# Substitutions in a minibinder directed at ribosomal protein uL24

The starting design was a 90-residue minibinder, modeled with both of its helices and their connecting loop lying against bacterial large ribosomal subunit protein uL24.

Target sequence: MHVRKGDKVLVGTGDDKGKKGKVLKVLPGKGRALVEGVNFVKRHTRPNRTNPQGGIVEKEAPLNASNLRVVCPGCGEAKGFRRSRDDEGRLKRVCRSCGESF

Starting binder: NIIKKILIILLKIIKKIRRILYELYEYIFDLRDKVAPYDEYDDYYYSYEEYERIRKIKRILLKIADIFWPLLIILFKIIKILKYLIKLIP

Computed backbone of the complex, before any changes:
Amino acid sequence: MHVRKGDKVLVGTGDDKGKKGKVLKVLPGKGRALVEGVNFVKRHTRPNRTNPQGGIVEKEAPLNASNLRVVCPGCGEAKGFRRSRDDEGRLKRVCRSCGESF
Amino acid sequence: NIIKKILIILLKIIKKIRRILYELYEYIFDLRDKVAPYDEYDDYYYSYEEYERIRKIKRILLKIADIFWPLLIILFKIIKILKYLIKLIP
Repeated sequence: MHVRKGDKVLVGTGDDKGKKGKVLKVLPGKGRALVEGVNFVKRHTRPNRTNPQGGIVEKEAPLNASNLRVVCPGCGEAKGFRRSRDDEGRLKRVCRSCGESF
Repeated sequence: NIIKKILIILLKIIKKIRRILYELYEYIFDLRDKVAPYDEYDDYYYSYEEYERIRKIKRILLKIADIFWPLLIILFKIIKILKYLIKLIP
């Protein structure tokens, strides 16, 4: 999956097109991710004595990761990246716009 | 050349520091998941008051993580400058 937790991403399609946010969680088996401030859904809360009907809150719901583009932490562009390995064999991402790894 | 060797050593140190900070940043995001995993947060698990408490805790953790983000960007730019300087020295 091309996004990681903590990445800043740009939403490329849908009702949230053009929004940026940080990836809160990645669901790799489903190809979906939670992005801060994106794809809000309403949820009912449990009733209790002080709020006997419960309440309604909004929270982010998973969205398809194919709709997301990673924003480079150096240049700020969302132009994509290549995968590469460093001298220690760790996988790194190389920004197509500025050429720096992140 | 002594200057080039010093720059290469400095580049390695700064890369290691940035990687450690990135791992800490990811650790803070993992703590946010542990407060209320999204699967358990889906239906009737919490009252309105519990949701608000959890939301406040998650917001605090996100603010802590956001302190790291400018540092990661600055270190990224320093790495870029060091790589350029090393290329200029024969």

Helix 1 ran across target K5, G6 and L24, the loop followed target R43 to R46, and helix 2 stretched from target V57 to P73 and E100. All structures and effects on binding described here were computed, not measured. Each step was compared with its parent, the best design up to that point.

## W69Q

The modeled complex suggested that W69Q loosened binding. In the parent, W69 of helix 2 rested against target P73, whereas the variant could not be placed reliably. Proline stacks well against aromatic rings, and a flexible, polar glutamine presumably offered it a poorer surface. W69 was retained.

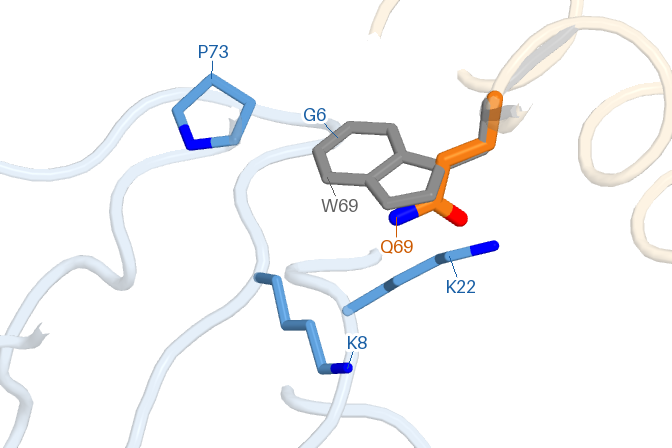
W69Q laid onto the parent's pose, with the old side chain in gray, the new in orange, and target G6, K8, K22 and P73 in blue. Throughout, dashed lines are the polar contacts of just the one model drawn; some don't hold up in repeat predictions, and the text doesn't count them.

## F29H

There was reason to expect weaker binding from F29H. On helix 1, F29 had covered target K5, G6 and L24; with histidine, no dependable pose emerged. The smaller, more polar ring probably suited this patch of backbone and aliphatic carbon less well, and the parent stood.

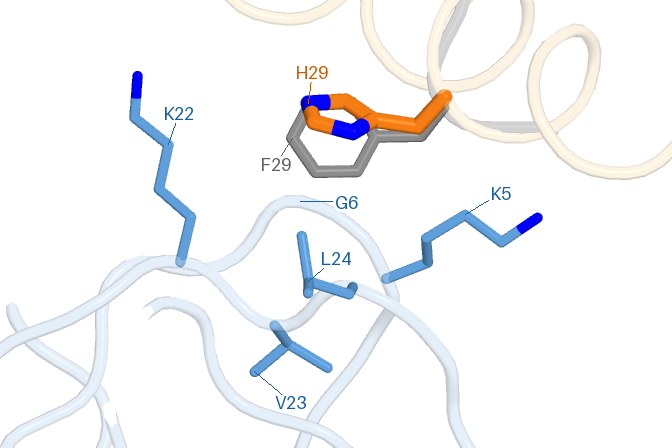
F29H laid onto the parent's pose, beside target K5, G6, K22, V23 and L24.

## R19F

The R19F variant was predicted to bind less avidly than the parent and was dropped. R19 of helix 1 had lain against target R90 despite their like charges. Phenylalanine removed that apparent repulsion, yet left the binder's position uncertain, so the contacts did not explain the loss.

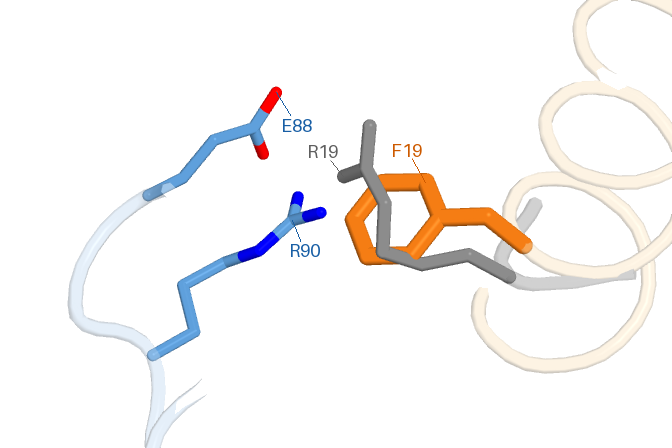
R19F with target E88 and R90.

## Y51Q

The Y51Q variant was predicted to bind worse. Y51, early in helix 2, had leaned on target T45 and V57, and its replacement gave no trustworthy arrangement. These branched side chains may have needed a broad ring to pack against, so the tyrosine stayed.

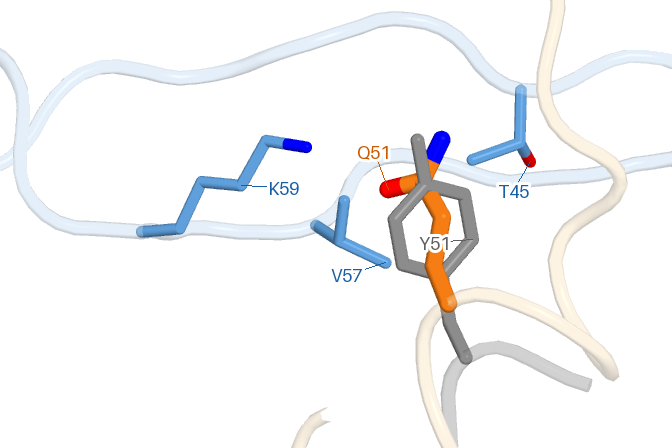
Y51Q with target T45, V57 and K59.

## Y22L, D42E and K80R

With Y22L, D42E and K80R, predicted affinity stayed about the same. In helix 1, L22 lost the tyrosine's hydrogen bond to target R4. In the loop, E42 gave up a salt bridge to target R43 and only grazed K59, while R80 in helix 2 left target E100 and brushed C98.

Binder Y44 also came off target H44. New bonds from binder E40 and D43 to target K59, and from binder Y48 to target T45, may have compensated. None of the substitutions was kept.

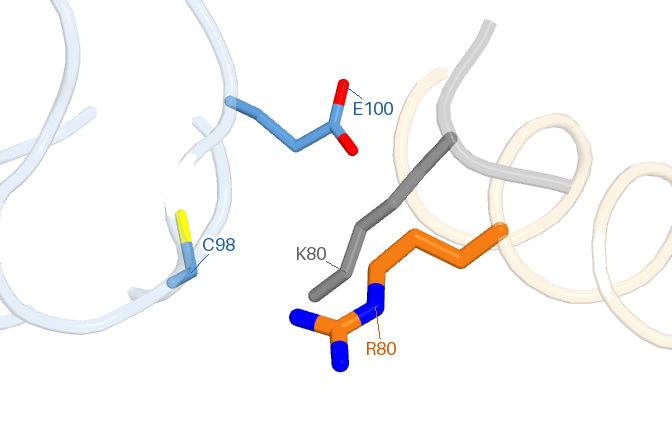
K80R with target C98 and E100.

## Y22R, Y44D and I73K

The computed verdict on Y22R, Y44D and I73K was strongly stabilizing for binding. Where Y22 had hydrogen-bonded to target R4, R22 formed a salt bridge with target D7 and a hydrogen bond to the backbone of target K5, despite the target's positive R4 and R93 nearby. Loop residue 44 exchanged packing on target H44 for a bond between their backbones. Position 73 of helix 2 only skimmed target P73, before and after.

Elsewhere, binder R18 bonded to the backbone of target S101 and binder L62 reached target L24, although binder D33 lost its salt bridge to target K5. Arginine's reach and charge offered a plausible explanation, but no substitution was tested alone. All three entered the new parent.

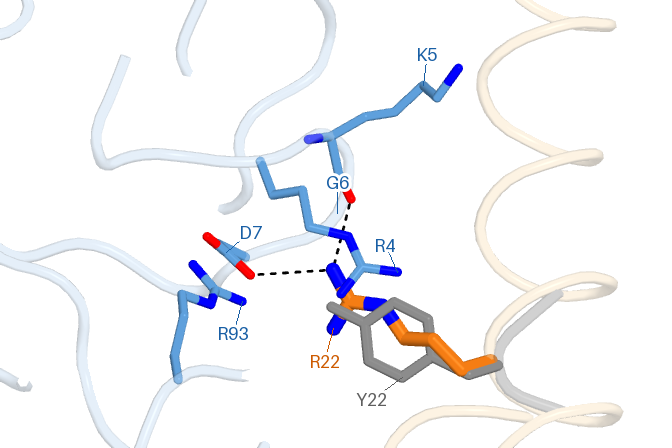
Y22R with target R4, K5, G6, D7 and R93.

## Y25W, F29Y and L62F

Modeling suggested that Y25W, F29Y and L62F greatly loosened binding. Binder Y25 had packed against and hydrogen-bonded to target G6, binder F29 had covered target K5, G6, K22 and L24, and binder L62 had met target L24 and E36. The variant had no convincing pose and was discarded. Enlarging all three side chains may have crowded this shared surface, though their effects could not be separated.

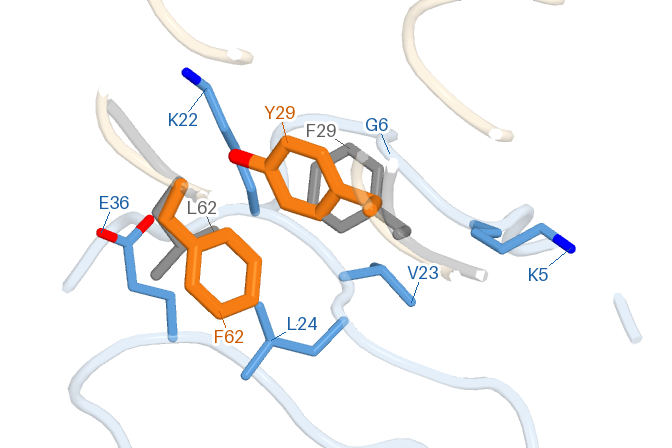
F29Y and L62F laid onto the parent's pose, near target K5, G6, K22, L24 and E36.

## D44L

D44L was expected to make binding neither stronger nor weaker. The backbone bond to target H44 disappeared, and leucine scarcely reached target R46. However, binder D43 gained a backbone bond with target R46, and binder R18 a salt bridge with target E100, while some packing was lost elsewhere. The loop seemed able to trade one backbone pairing for another. The parent was unchanged.

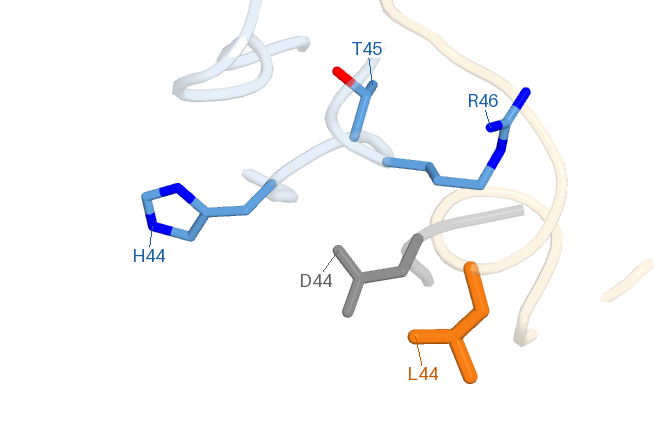
D44L with target H44, T45 and R46.

## L62M

The L62M variant was predicted to bind more avidly and became the parent. On helix 2, leucine had touched target L24 and E36, whereas methionine kept only L24. Its flexible, unbranched chain may have fitted that hydrophobic residue more comfortably, although the contacts alone did not account for the gain.

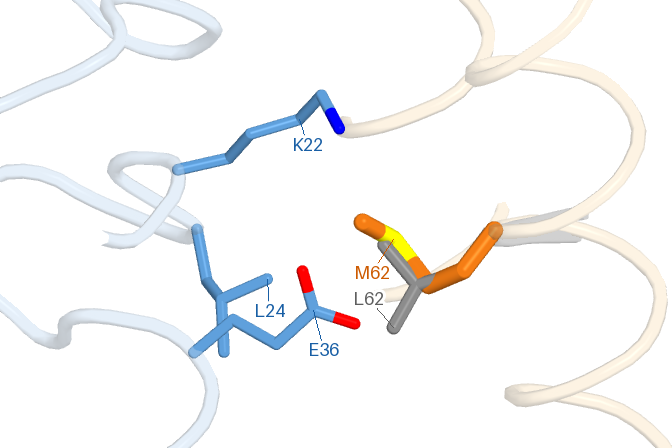
L62M with target K22, L24 and E36.

## E40L, D43L and K83I

The variant carrying E40L, D43L and K83I bound far worse in the prediction. In the parent's loop, the E40 backbone had bonded to target R43, while D43 lay against target R43 and H44 and bonded to the latter's backbone. K83 of helix 2 had paired with target E100. No reliable placement remained, perhaps because hydrophobic side chains could not replace charges facing oppositely charged surfaces. The set was rejected.

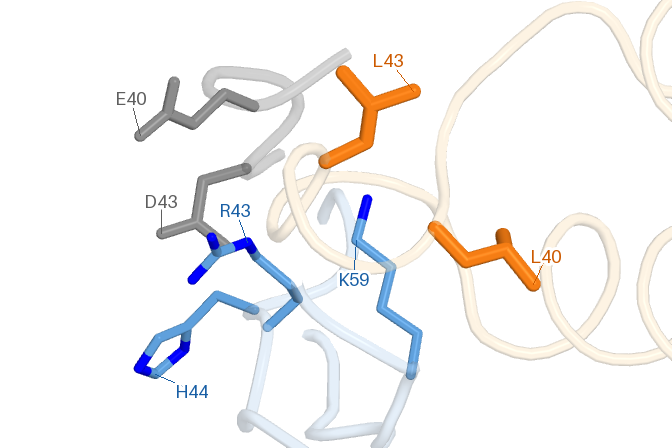
D43L and E40L laid onto the parent's pose, near target R43, H44 and K59.

## E40T, D43Y and I79Y

With E40T, D43Y and I79Y, expected affinity fell sharply. T40 lost the backbone bond to target R43 and only brushed K59 and E60. Binder Y43 lay against target R43 and K59 without the aspartate's bond to H44, and position 79 of helix 2 remained at the fringe of target E100.

Despite some new packing, binder R18, R22 and E26 lost polar links to target S101, K5 and R4, respectively. The disturbance thus appeared to spread to helix 1, and the parent was kept.

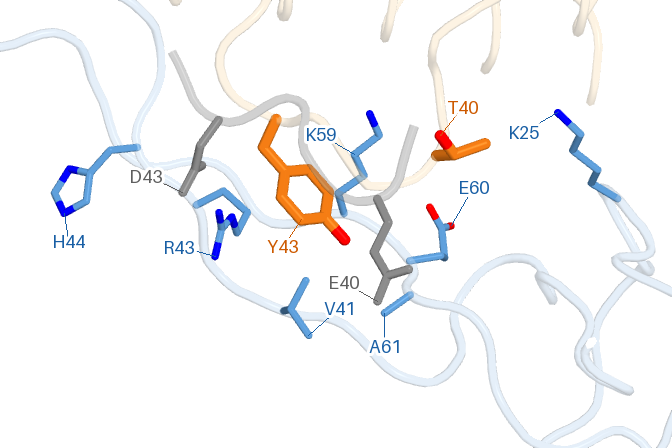
D43Y and E40T with target R43, H44, K59 and E60.

## R32V

R32V was computed to be destabilizing for binding and was not adopted. R32 of helix 1 had rested on target L24, which valine hardly reached. Binder R22 and E26 lost contacts with target K5, although binder K58 gained a salt bridge to target E60 and binder M62 met target E36. Arginine's long aliphatic stem probably supplied packing that a short hydrophobic residue could not.

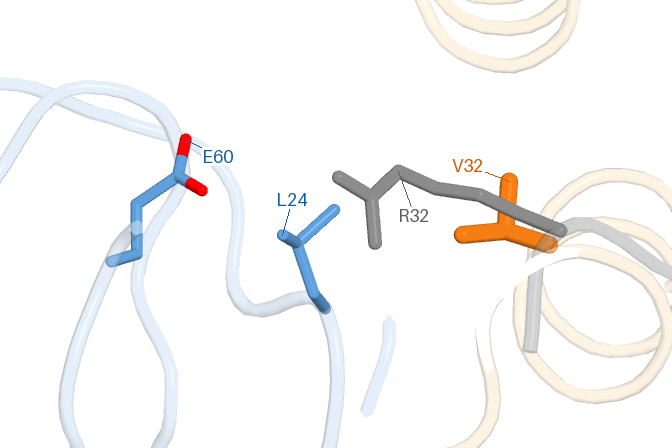
R32V with target L24 and E60.

## P70D

The modeled complex indicated that P70D tightened binding, and the substitution was carried forward. Neither residue made a lasting contact with the target. Binder M62 gained packing against target E36, but that had also occurred in poorer variants. Because proline lacks the amide hydrogen used in helical bonding, its removal may have steadied helix 2 beside binder W69.

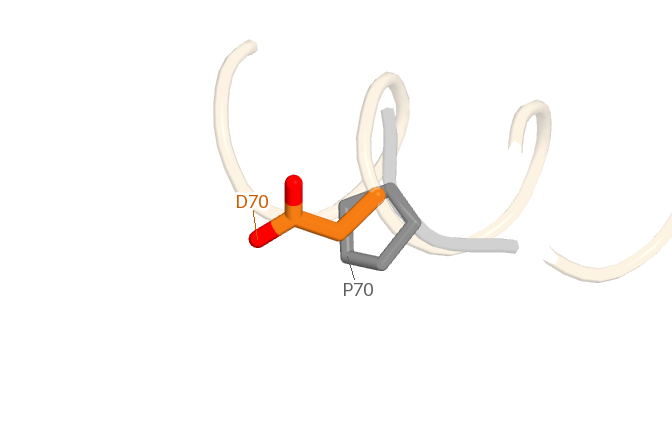
P70D, with no target residue near enough to be drawn.

## D33E, W69L and F76L

There were grounds to expect much weaker binding from D33E, W69L and F76L. D33 of helix 1 had formed a salt bridge with target K25. On helix 2, W69 had covered target K8, K22 and P73, and F76 had covered target P73, G74, E100 and F102. The variant could not be positioned with confidence and was set aside. Losing both rings around the proline was a plausible cause, consistent with W69Q, though D33E may have contributed.

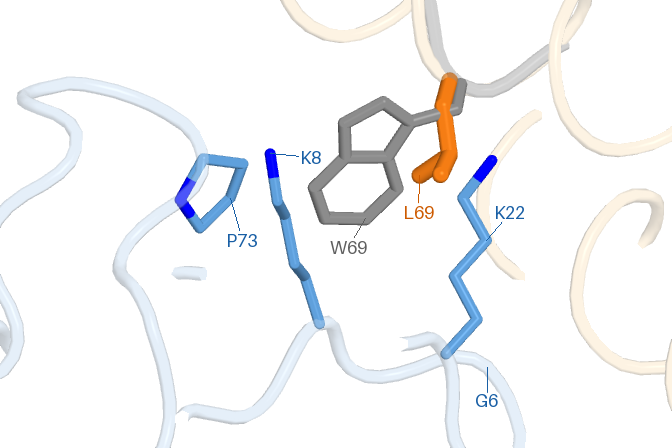
W69L laid onto the parent's pose, beside target G6, K8, K22 and P73.

## F29W

The F29W variant was expected to bind far less avidly than the parent. Tryptophan covered the same target residues as phenylalanine: K5, G6, K22, V23 and L24. Binder R22, however, lost its bonds to target K5 and D7 and settled against F102. The larger ring may have shifted helix 1 enough to break those links, and F29 remained.

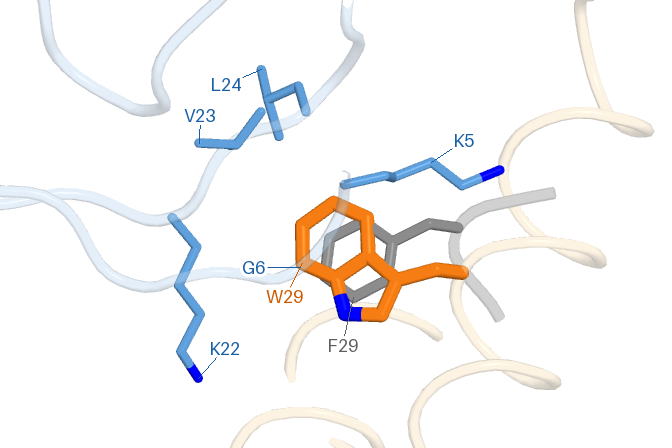
F29W with target K5, G6, K22, V23 and L24.

## D44N

The D44N variant was predicted to bind about equally well and was not kept. Asparagine preserved the backbone bond with target H44, and binder F29 merely lost touch with target V23. As with D44L, the charge at this loop position seemed dispensable.

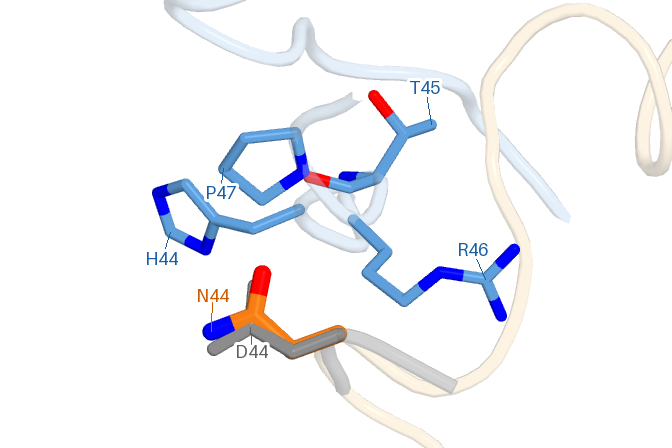
D44N with target H44, T45, R46 and P47.

## The design with Y22R, Y44D, L62M, P70D and I73K

The best design overall combined these five substitutions. Its interface was modeled with confidence, and its predicted binding was far better than that of the starting design.

Final binder: NIIKKILIILLKIIKKIRRILRELYEYIFDLRDKVAPYDEYDDDYYSYEEYERIRKIKRILMKIADIFWDLLKILFKIIKILKYLIKLIP

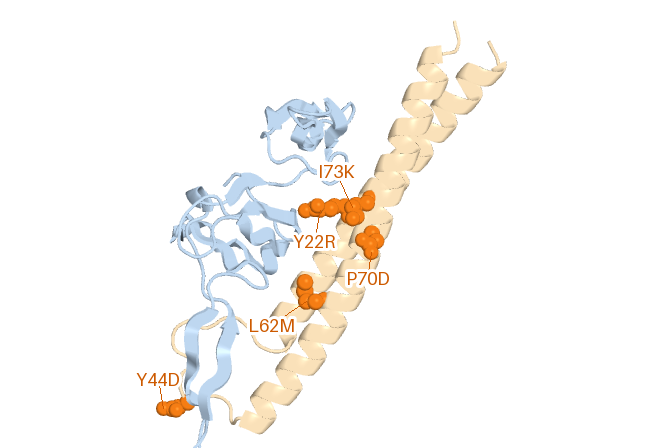
The final complex, with the target in pale blue, the binder in pale orange and the substituted side chains as orange spheres.

On helix 1, the predictions favored phenylalanine at 29 over target G6 and L24, where both histidine and tryptophan fared worse, together with arginine at 19 and 32. They also favored the combination that placed binder R22 against target K5 and D7; several poorer variants lost its backbone bond to K5.

On helix 2, they favored tyrosine at 51 against target V57, methionine at 62 against target L24, and aromatic rings at 69 and, less certainly, 76 around target P73. Aspartate was preferred to proline at binder position 70, away from direct contact. The binder's loop accepted aspartate, asparagine or leucine at 44, but appeared to prefer acids at 40 and 43 near target R43, on the evidence of combined substitutions only.

The predictions argued against stripping charge from the loop and binder K83 together, replacing the interface aromatics of helix 2 with smaller residues, and adding bulk at binder position 29.